Side-chain replacements in a minibinder directed at CsoR

The binder covers a largely helical surface of CsoR, a bacterial copper-sensing transcriptional repressor, where arginines and lysines surround a patch containing glycine, alanine and methionine. The binder has 74 residues and meets this surface through its third and fourth helices and the loop between them. All structures and outcomes described here are computed, not measured.

Target sequence: MTTRADKTASPHDHGHGHALCLHPSTREDARRRLLSVRGHVEGILRMLEDESVYCVDVLKQIKAVDGALDKVGELILRSHLRDHVVTAHERGDESAIVEELMEVLKYR

Starting binder: PSYTREELEAMSLEELVEYLIEAAPEDADESFLLLLEFAYDNAVKGYGLDEETVKDILFDNYDDEIDAILEANR

Computed backbone of the complex, before any changes:
Amino acid sequence: MTTRADKTASPHDHGHGHALCLHPSTREDARRRLLSVRGHVEGILRMLEDESVYCVDVLKQIKAVDGALDKVGELILRSHLRDHVVTAHERGDESAIVEELMEVLKYR
Amino acid sequence: PSYTREELEAMSLEELVEYLIEAAPEDADESFLLLLEFAYDNAVKGYGLDEETVKDILFDNYDDEIDAILEANR
Repeated sequence: MTTRADKTASPHDHGHGHALCLHPSTREDARRRLLSVRGHVEGILRMLEDESVYCVDVLKQIKAVDGALDKVGELILRSHLRDHVVTAHERGDESAIVEELMEVLKYR
Repeated sequence: PSYTREELEAMSLEELVEYLIEAAPEDADESFLLLLEFAYDNAVKGYGLDEETVKDILFDNYDDEIDAILEANR
């Protein structure tokens, strides 16, 4: 018998699935990628300090940062969907999960 | 010529970027190609971003693209 944690008391913060936190490995991966995006933005700032920089080259790098941020967003969305689908039945919060998934789809 | 990931990580940034530009398929991810362009320009035009930072961007954010190139050239 494994009843140390009461499943009916699952943390259901404000009914928006806040108990559906990011997996620790996804959090660390996202953090690492965002730190590298910050380094990329620093590169853009260095380009802007160069008086001879061609403005299109700056715009290209802004577009590249957009792409890198899109990858991080996709990583988070995929992890969120995977974790919530797998565990929804066990927590008994299926309707909250459906609402949370509809919210996540807004950012696809 | 085929390389391991460890060999790519050990290259100078200039060598790495020259290899990746040559090895990348024409339909490679646009953001990846734009970053390679920046990395080349940073090395040649001297924008001053250190090599480790540019490599971190490449290997952290474009690991899938680099792995695909490694697999295609195995």

Each step makes one replacement in the reference, meaning the best design so far, which is initially the starting binder.

1. The replacement p.Leu34Glu alters a helix 3 leucine that rests against target Lys60 and Lys63 and hydrogen-bonds through its backbone to Gln61. Afterwards, the binder shows a large loss in predicted affinity. No reliable binding arrangement emerges. Despite the nearby positive charges, the site probably needs a nonpolar partner for the lysines' hydrocarbon stems.

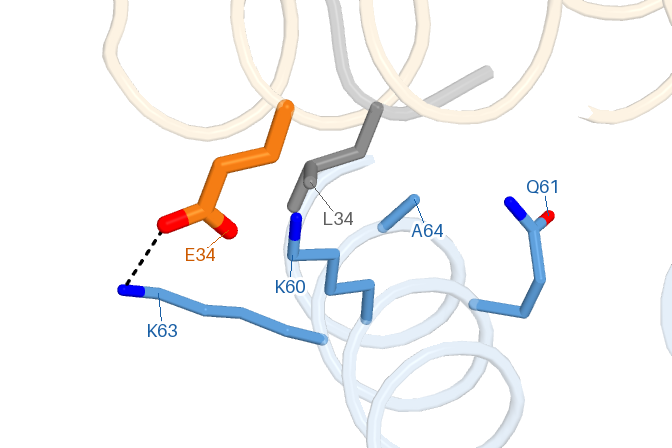
The p.Leu34Glu site, with the old side chain gray, the new one orange, and target Lys60, Gln61, Lys63 and Ala64 blue. In every panel, a dashed line is a polar contact in that particular model; the text counts only contacts that most of the models share.

2. In helix 4, p.Asn61Gln lengthens an asparagine that touches target Arg33 and Ala68 and whose backbone hydrogen-bonds to Lys71. The interface is predicted to be far worse than that of the reference. The binder cannot be placed with confidence. Since the amide is retained, the extra methylene is the likely difficulty.

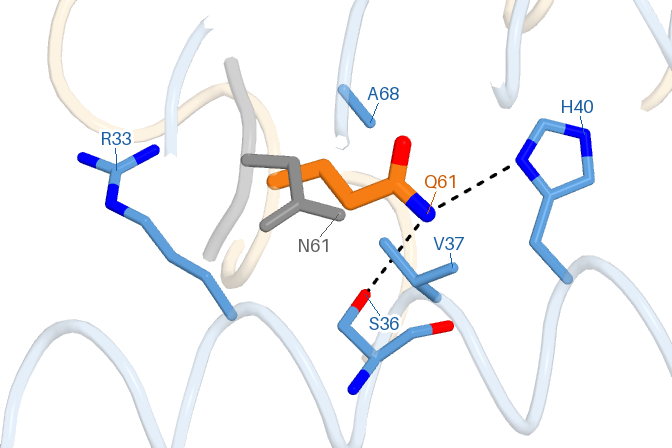
The p.Asn61Gln site with target Arg33, Ser36, Val37, His40 and Ala68.

3. Binder Asp60, changed by p.Asp60Trp, lies against target Arg32 and Ser36, forming a salt bridge with the first and a hydrogen bond with the second. Under this replacement, the modelled interface becomes weaker. Tryptophan keeps the Arg32 packing and a backbone hydrogen bond to target Arg33, but loses the salt bridge and the Ser36 contacts, which probably explains the decline. Binder Asn61 also stops touching Arg33.

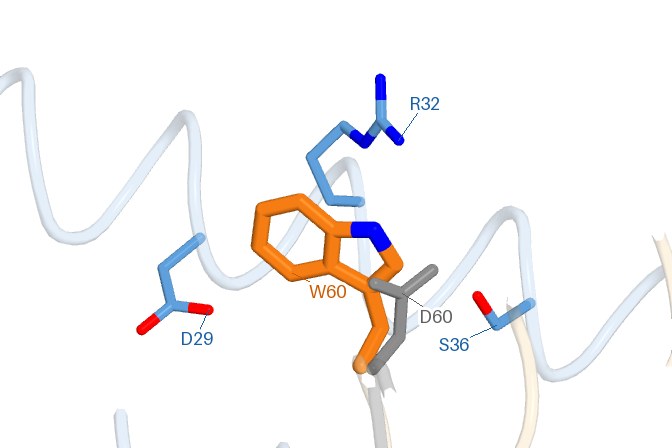
The p.Asp60Trp site with target Asp29, Arg32 and Ser36.

4. With p.Glu65Tyr, an aromatic ring replaces a helix 4 glutamate that pairs with target Lys71. A large loss in affinity is predicted. The complex is too uncertain to assign contacts, and this step alone cannot separate the effect of lost charge from that of added bulk.

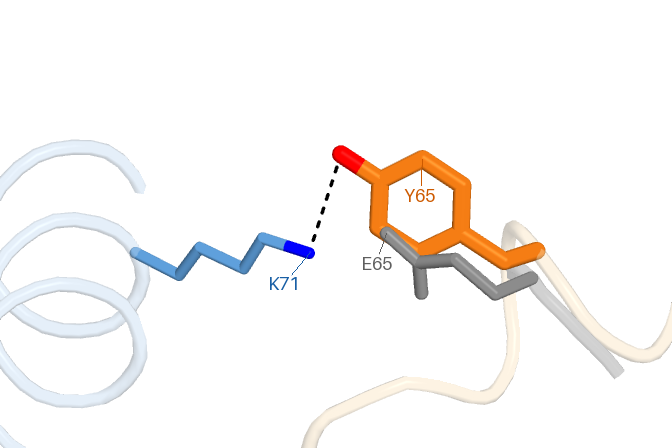
The p.Glu65Tyr site with target Lys71.

5. In helix 3, p.Phe38Arg removes a ring lying over target Gly43, Met47 and Gln61. The computed interface is far poorer than the reference's. No dependable placement results, plausibly because a charged group is costly to bury against glycine and methionine.

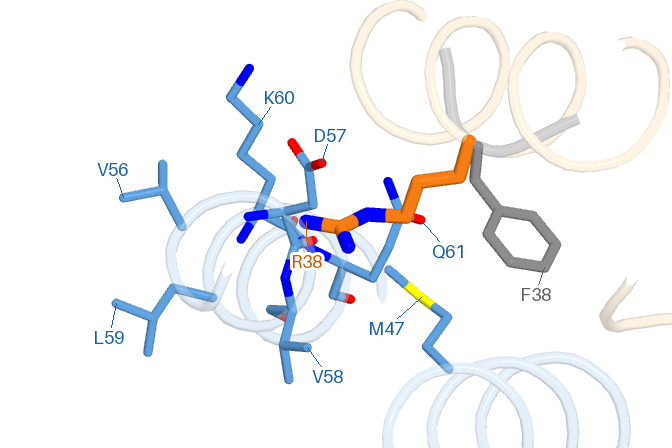
The p.Phe38Arg variant laid onto the earlier design's pose, with target residues including Met47, Asp57, Lys60 and Gln61.

6. The replacement p.Tyr62Arg affects a helix 4 tyrosine that hydrogen-bonds to the backbone of target Ala64 and leans on Lys71. Binding is expected to become weaker. Arginine still touches Lys71, but sets like charges together and loses the hydrogen bond, and either could be responsible. Binder Ser31 and Leu49 also lose contact with target Ala64 and Glu42, respectively.

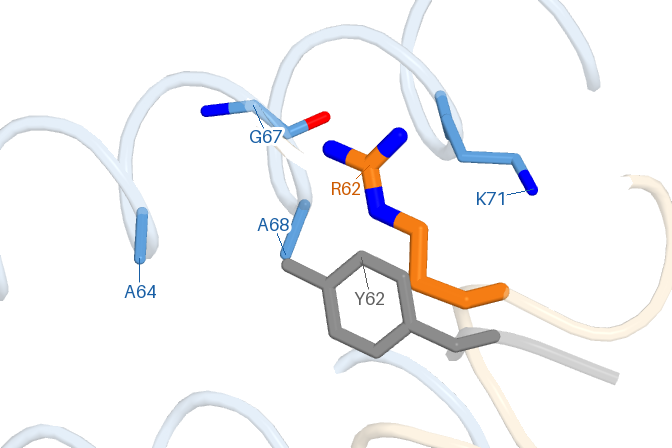
The p.Tyr62Arg site with target Ala64, Gly67, Ala68 and Lys71.

7. Binder Asp63, lengthened by p.Asp63Glu, forms a salt bridge from helix 4 to target Arg33. After the change, predicted affinity falls below that of the reference. The glutamate pairs with target Arg32 instead, and the hydrogen bonds from binder Asn61 to target Lys71 and from binder Tyr62 to target Ala64 disappear. The longer reach may unsettle these neighbours.

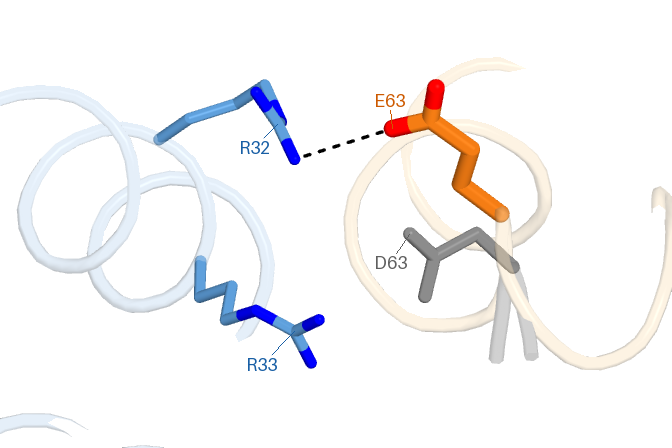
The p.Asp63Glu site with target Arg32 and Arg33.

8. With p.Asp63Ile, the same partner of target Arg33 becomes branched and nonpolar. The interface is predicted to be worse. Isoleucine finds no lasting contact, and binder Asn61 loses its backbone hydrogen bond to target Lys71. Nonpolar bulk apparently cannot stand in for the aspartate's ion pair.

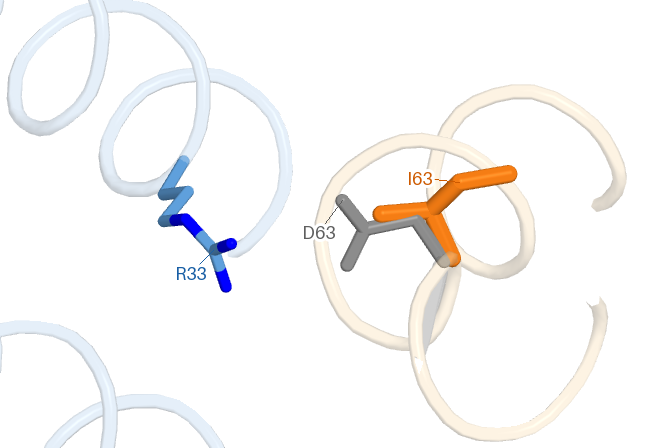
The p.Asp63Ile site with target Arg33.

9. In helix 3, p.Leu35Ala shortens a leucine that only grazes target His40, Gln61 and Ala64. The modelled interface becomes stronger, and this variant is carried forward as the reference. Alanine still brushes His40 and Gln61, while binder Phe38 gains contact with His40. Binder Ser31, Ile57 and Tyr62 lose their packing against target Ala64, Ser36 and Lys71, respectively. Less bulk may let helix 3 settle better, although these mixed changes do not clearly explain the gain.

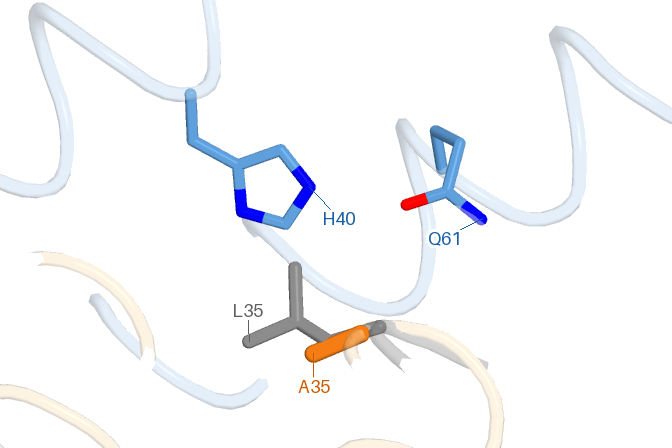
The p.Leu35Ala site with target His40 and Gln61.

10. The replacement p.Ile57His puts a polar ring in place of a helix 4 isoleucine that sits against target His40. The binder suffers a large loss in computed affinity. Its position on the target becomes uncertain, suggesting that an imidazole cannot reproduce the isoleucine's aliphatic fit.

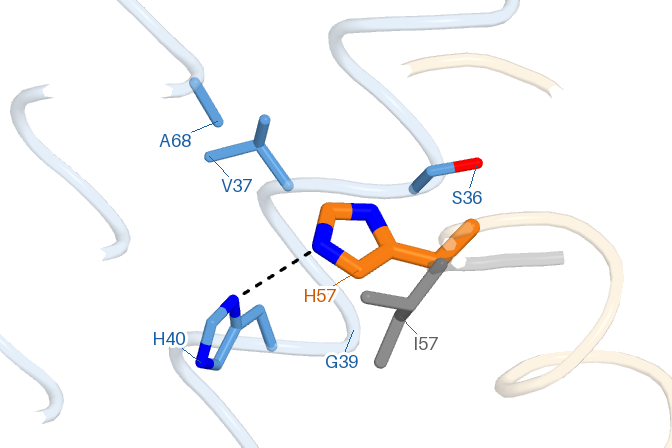
The p.Ile57His site with target Ser36, Val37, Gly39, His40 and Ala68.

11. With p.Glu65Asp, the acid paired with target Lys71 is shortened by one carbon. The predicted interface is about equal to that of the reference, which is retained. The salt bridge persists, and binder Asn61 gains a hydrogen bond to the backbone of target Arg33. Either length of acid seems to be accommodated.

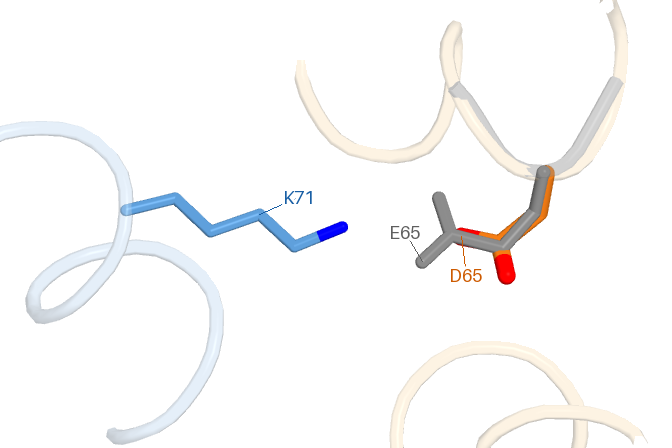
The p.Glu65Asp site with target Lys71.

12. Binder Asn61, touching target Arg33 and Ala68, takes on a charge through p.Asn61Asp. Modelled binding becomes neither appreciably stronger nor weaker, so the reference stands. Aspartate touches target Ser36 and Ala68, hydrogen-bonds to the Val37 backbone and keeps its own backbone bond to Lys71. Taken with step 2, this suggests that length matters more here than charge.

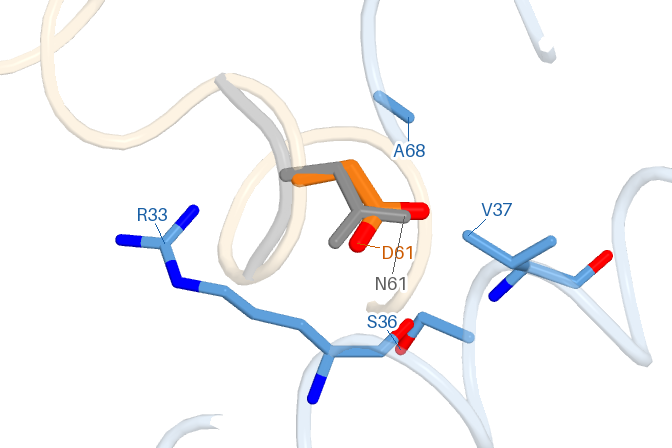
The p.Asn61Asp site with target Arg33, Ser36, Val37 and Ala68.

13. The replacement p.Phe38Met substitutes a flexible chain for the ring that now contacts target His40, Gly43, Met47 and Gln61. Predicted affinity drops sharply. No trustworthy complex is obtained. Hydrophobicity alone appears insufficient, perhaps because the surface over a glycine calls for a broad, flat partner.

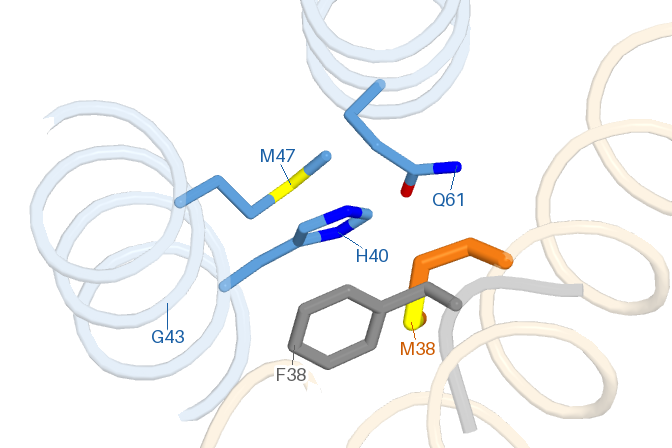
The p.Phe38Met site with target His40, Gly43, Met47 and Gln61.

14. With p.Phe38Val, a small branched side chain replaces the ring on that same patch. The computed interface is worse than the reference's. Valine contacts target Lys60, Gln61 and Ala64, leaving His40, Gly43 and Met47, and binder Leu34 loses its contacts with Lys60 and Gln61. Binder Asp29 and Asp41 gain salt bridges to target Lys71 and Lys60, respectively, but the rearrangement apparently cannot compensate for the missing ring.

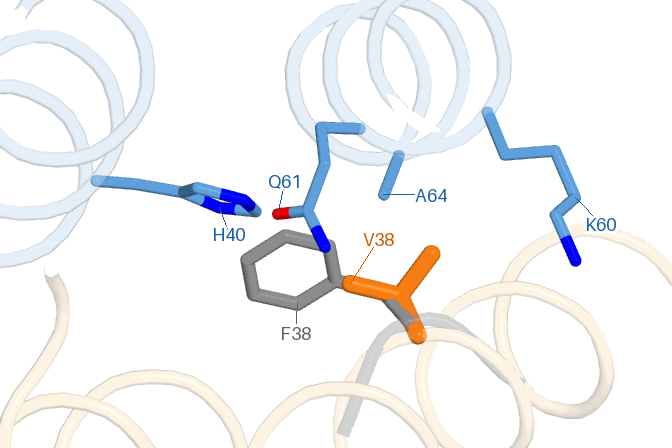
The p.Phe38Val site, with the old binder laid onto the new pose beside target His40, Lys60, Gln61 and Ala64.

15. The replacement p.Asp63Glu again lengthens the partner of target Arg33, now in a binder carrying Ala35. The interface is predicted to weaken. This time glutamate keeps the Arg33 salt bridge, and binder Asp29 gains one with target Lys71, so the contacts do not explain the loss.

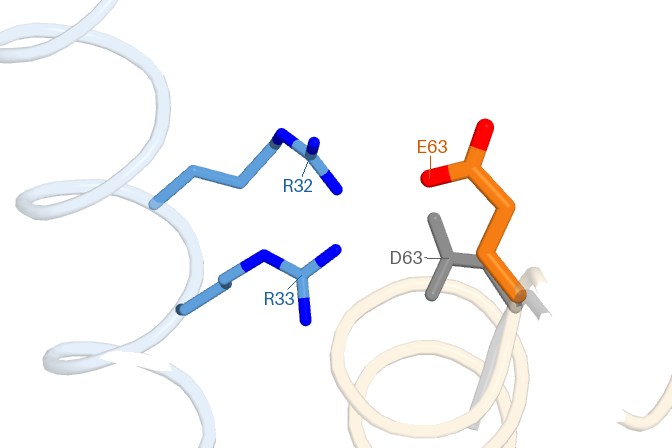
The p.Asp63Glu site with target Arg32 and Arg33.

16. With p.Glu65Ala, the glutamate paired with target Lys71 is cut back to a methyl group. The binder gains predicted affinity and becomes the new reference. Alanine makes no persistent target contact, and binder Asn61 gains a hydrogen bond to the backbone of target Arg33. Binder Glu37 no longer lies near the like-charged target Asp57, while binder Phe38 loses contact with target His40. The same hydrogen bond appears without benefit in step 11, so reduced repulsion may matter more. The salt bridge seems dispensable, which points to tyrosine's bulk as the problem in step 4.

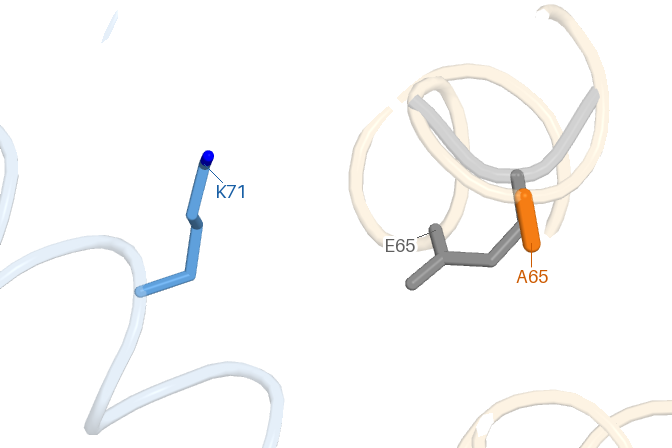
The p.Glu65Ala site with target Lys71.

17. In helix 3, p.Glu30Ile replaces a glutamate that both lies against target Lys63 and forms a salt bridge with it. The modelled interface is worse than that of the reference. Isoleucine scarcely reaches the lysine, making the lost pairing a likely cause. Among other shifts, binder Ser31 gains a hydrogen bond to the Lys63 backbone, but binder Glu37 again approaches target Asp57.

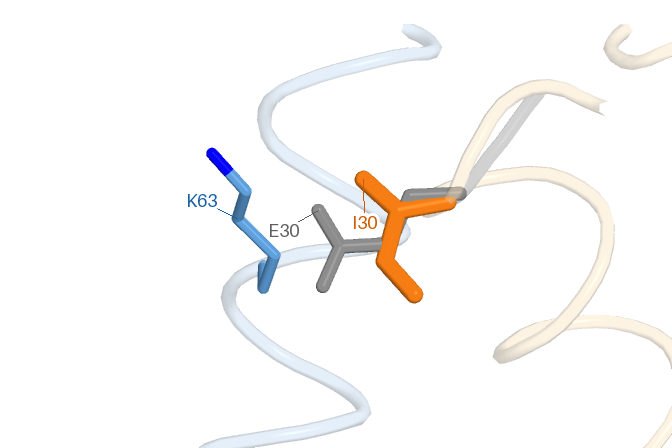
The p.Glu30Ile site with target Lys63.

The best design overall carries p.Leu35Ala and p.Glu65Ala. Its interface is confidently modelled and is predicted to be far better than that of the starting binder.

Final binder: PSYTREELEAMSLEELVEYLIEAAPEDADESFLLALEFAYDNAVKGYGLDEETVKDILFDNYDDAIDAILEANR

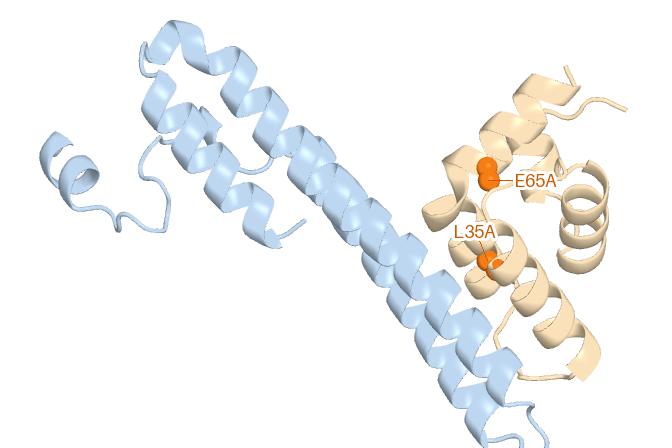
The final complex, with the target pale blue, the binder pale orange and the side chains changed by p.Leu35Ala and p.Glu65Ala as orange spheres.

Against this surface of CsoR, the predictions favor a well-fitted nonpolar centre flanked by precisely placed polar groups. On the binder, the centre comprises leucine at 34 against the target's lysine stems, phenylalanine at 38 over target Gly43 and Met47, and isoleucine at 57 against target His40. Around it, binder Glu30, Asp60 and Asp63 pair with target Lys63, Arg32 and Arg33, respectively, and binder Tyr62 reaches the backbone of target Ala64. Binder position 61 suits a short asparagine or aspartate, while alanine is favored at 35 and 65.

The predictions disfavor charged or polar replacements in the centre, loss of the ring at 38, longer side chains at 61 and 63, nonpolar substitutes for the three paired acids, arginine at 62 and aromatic bulk at 65.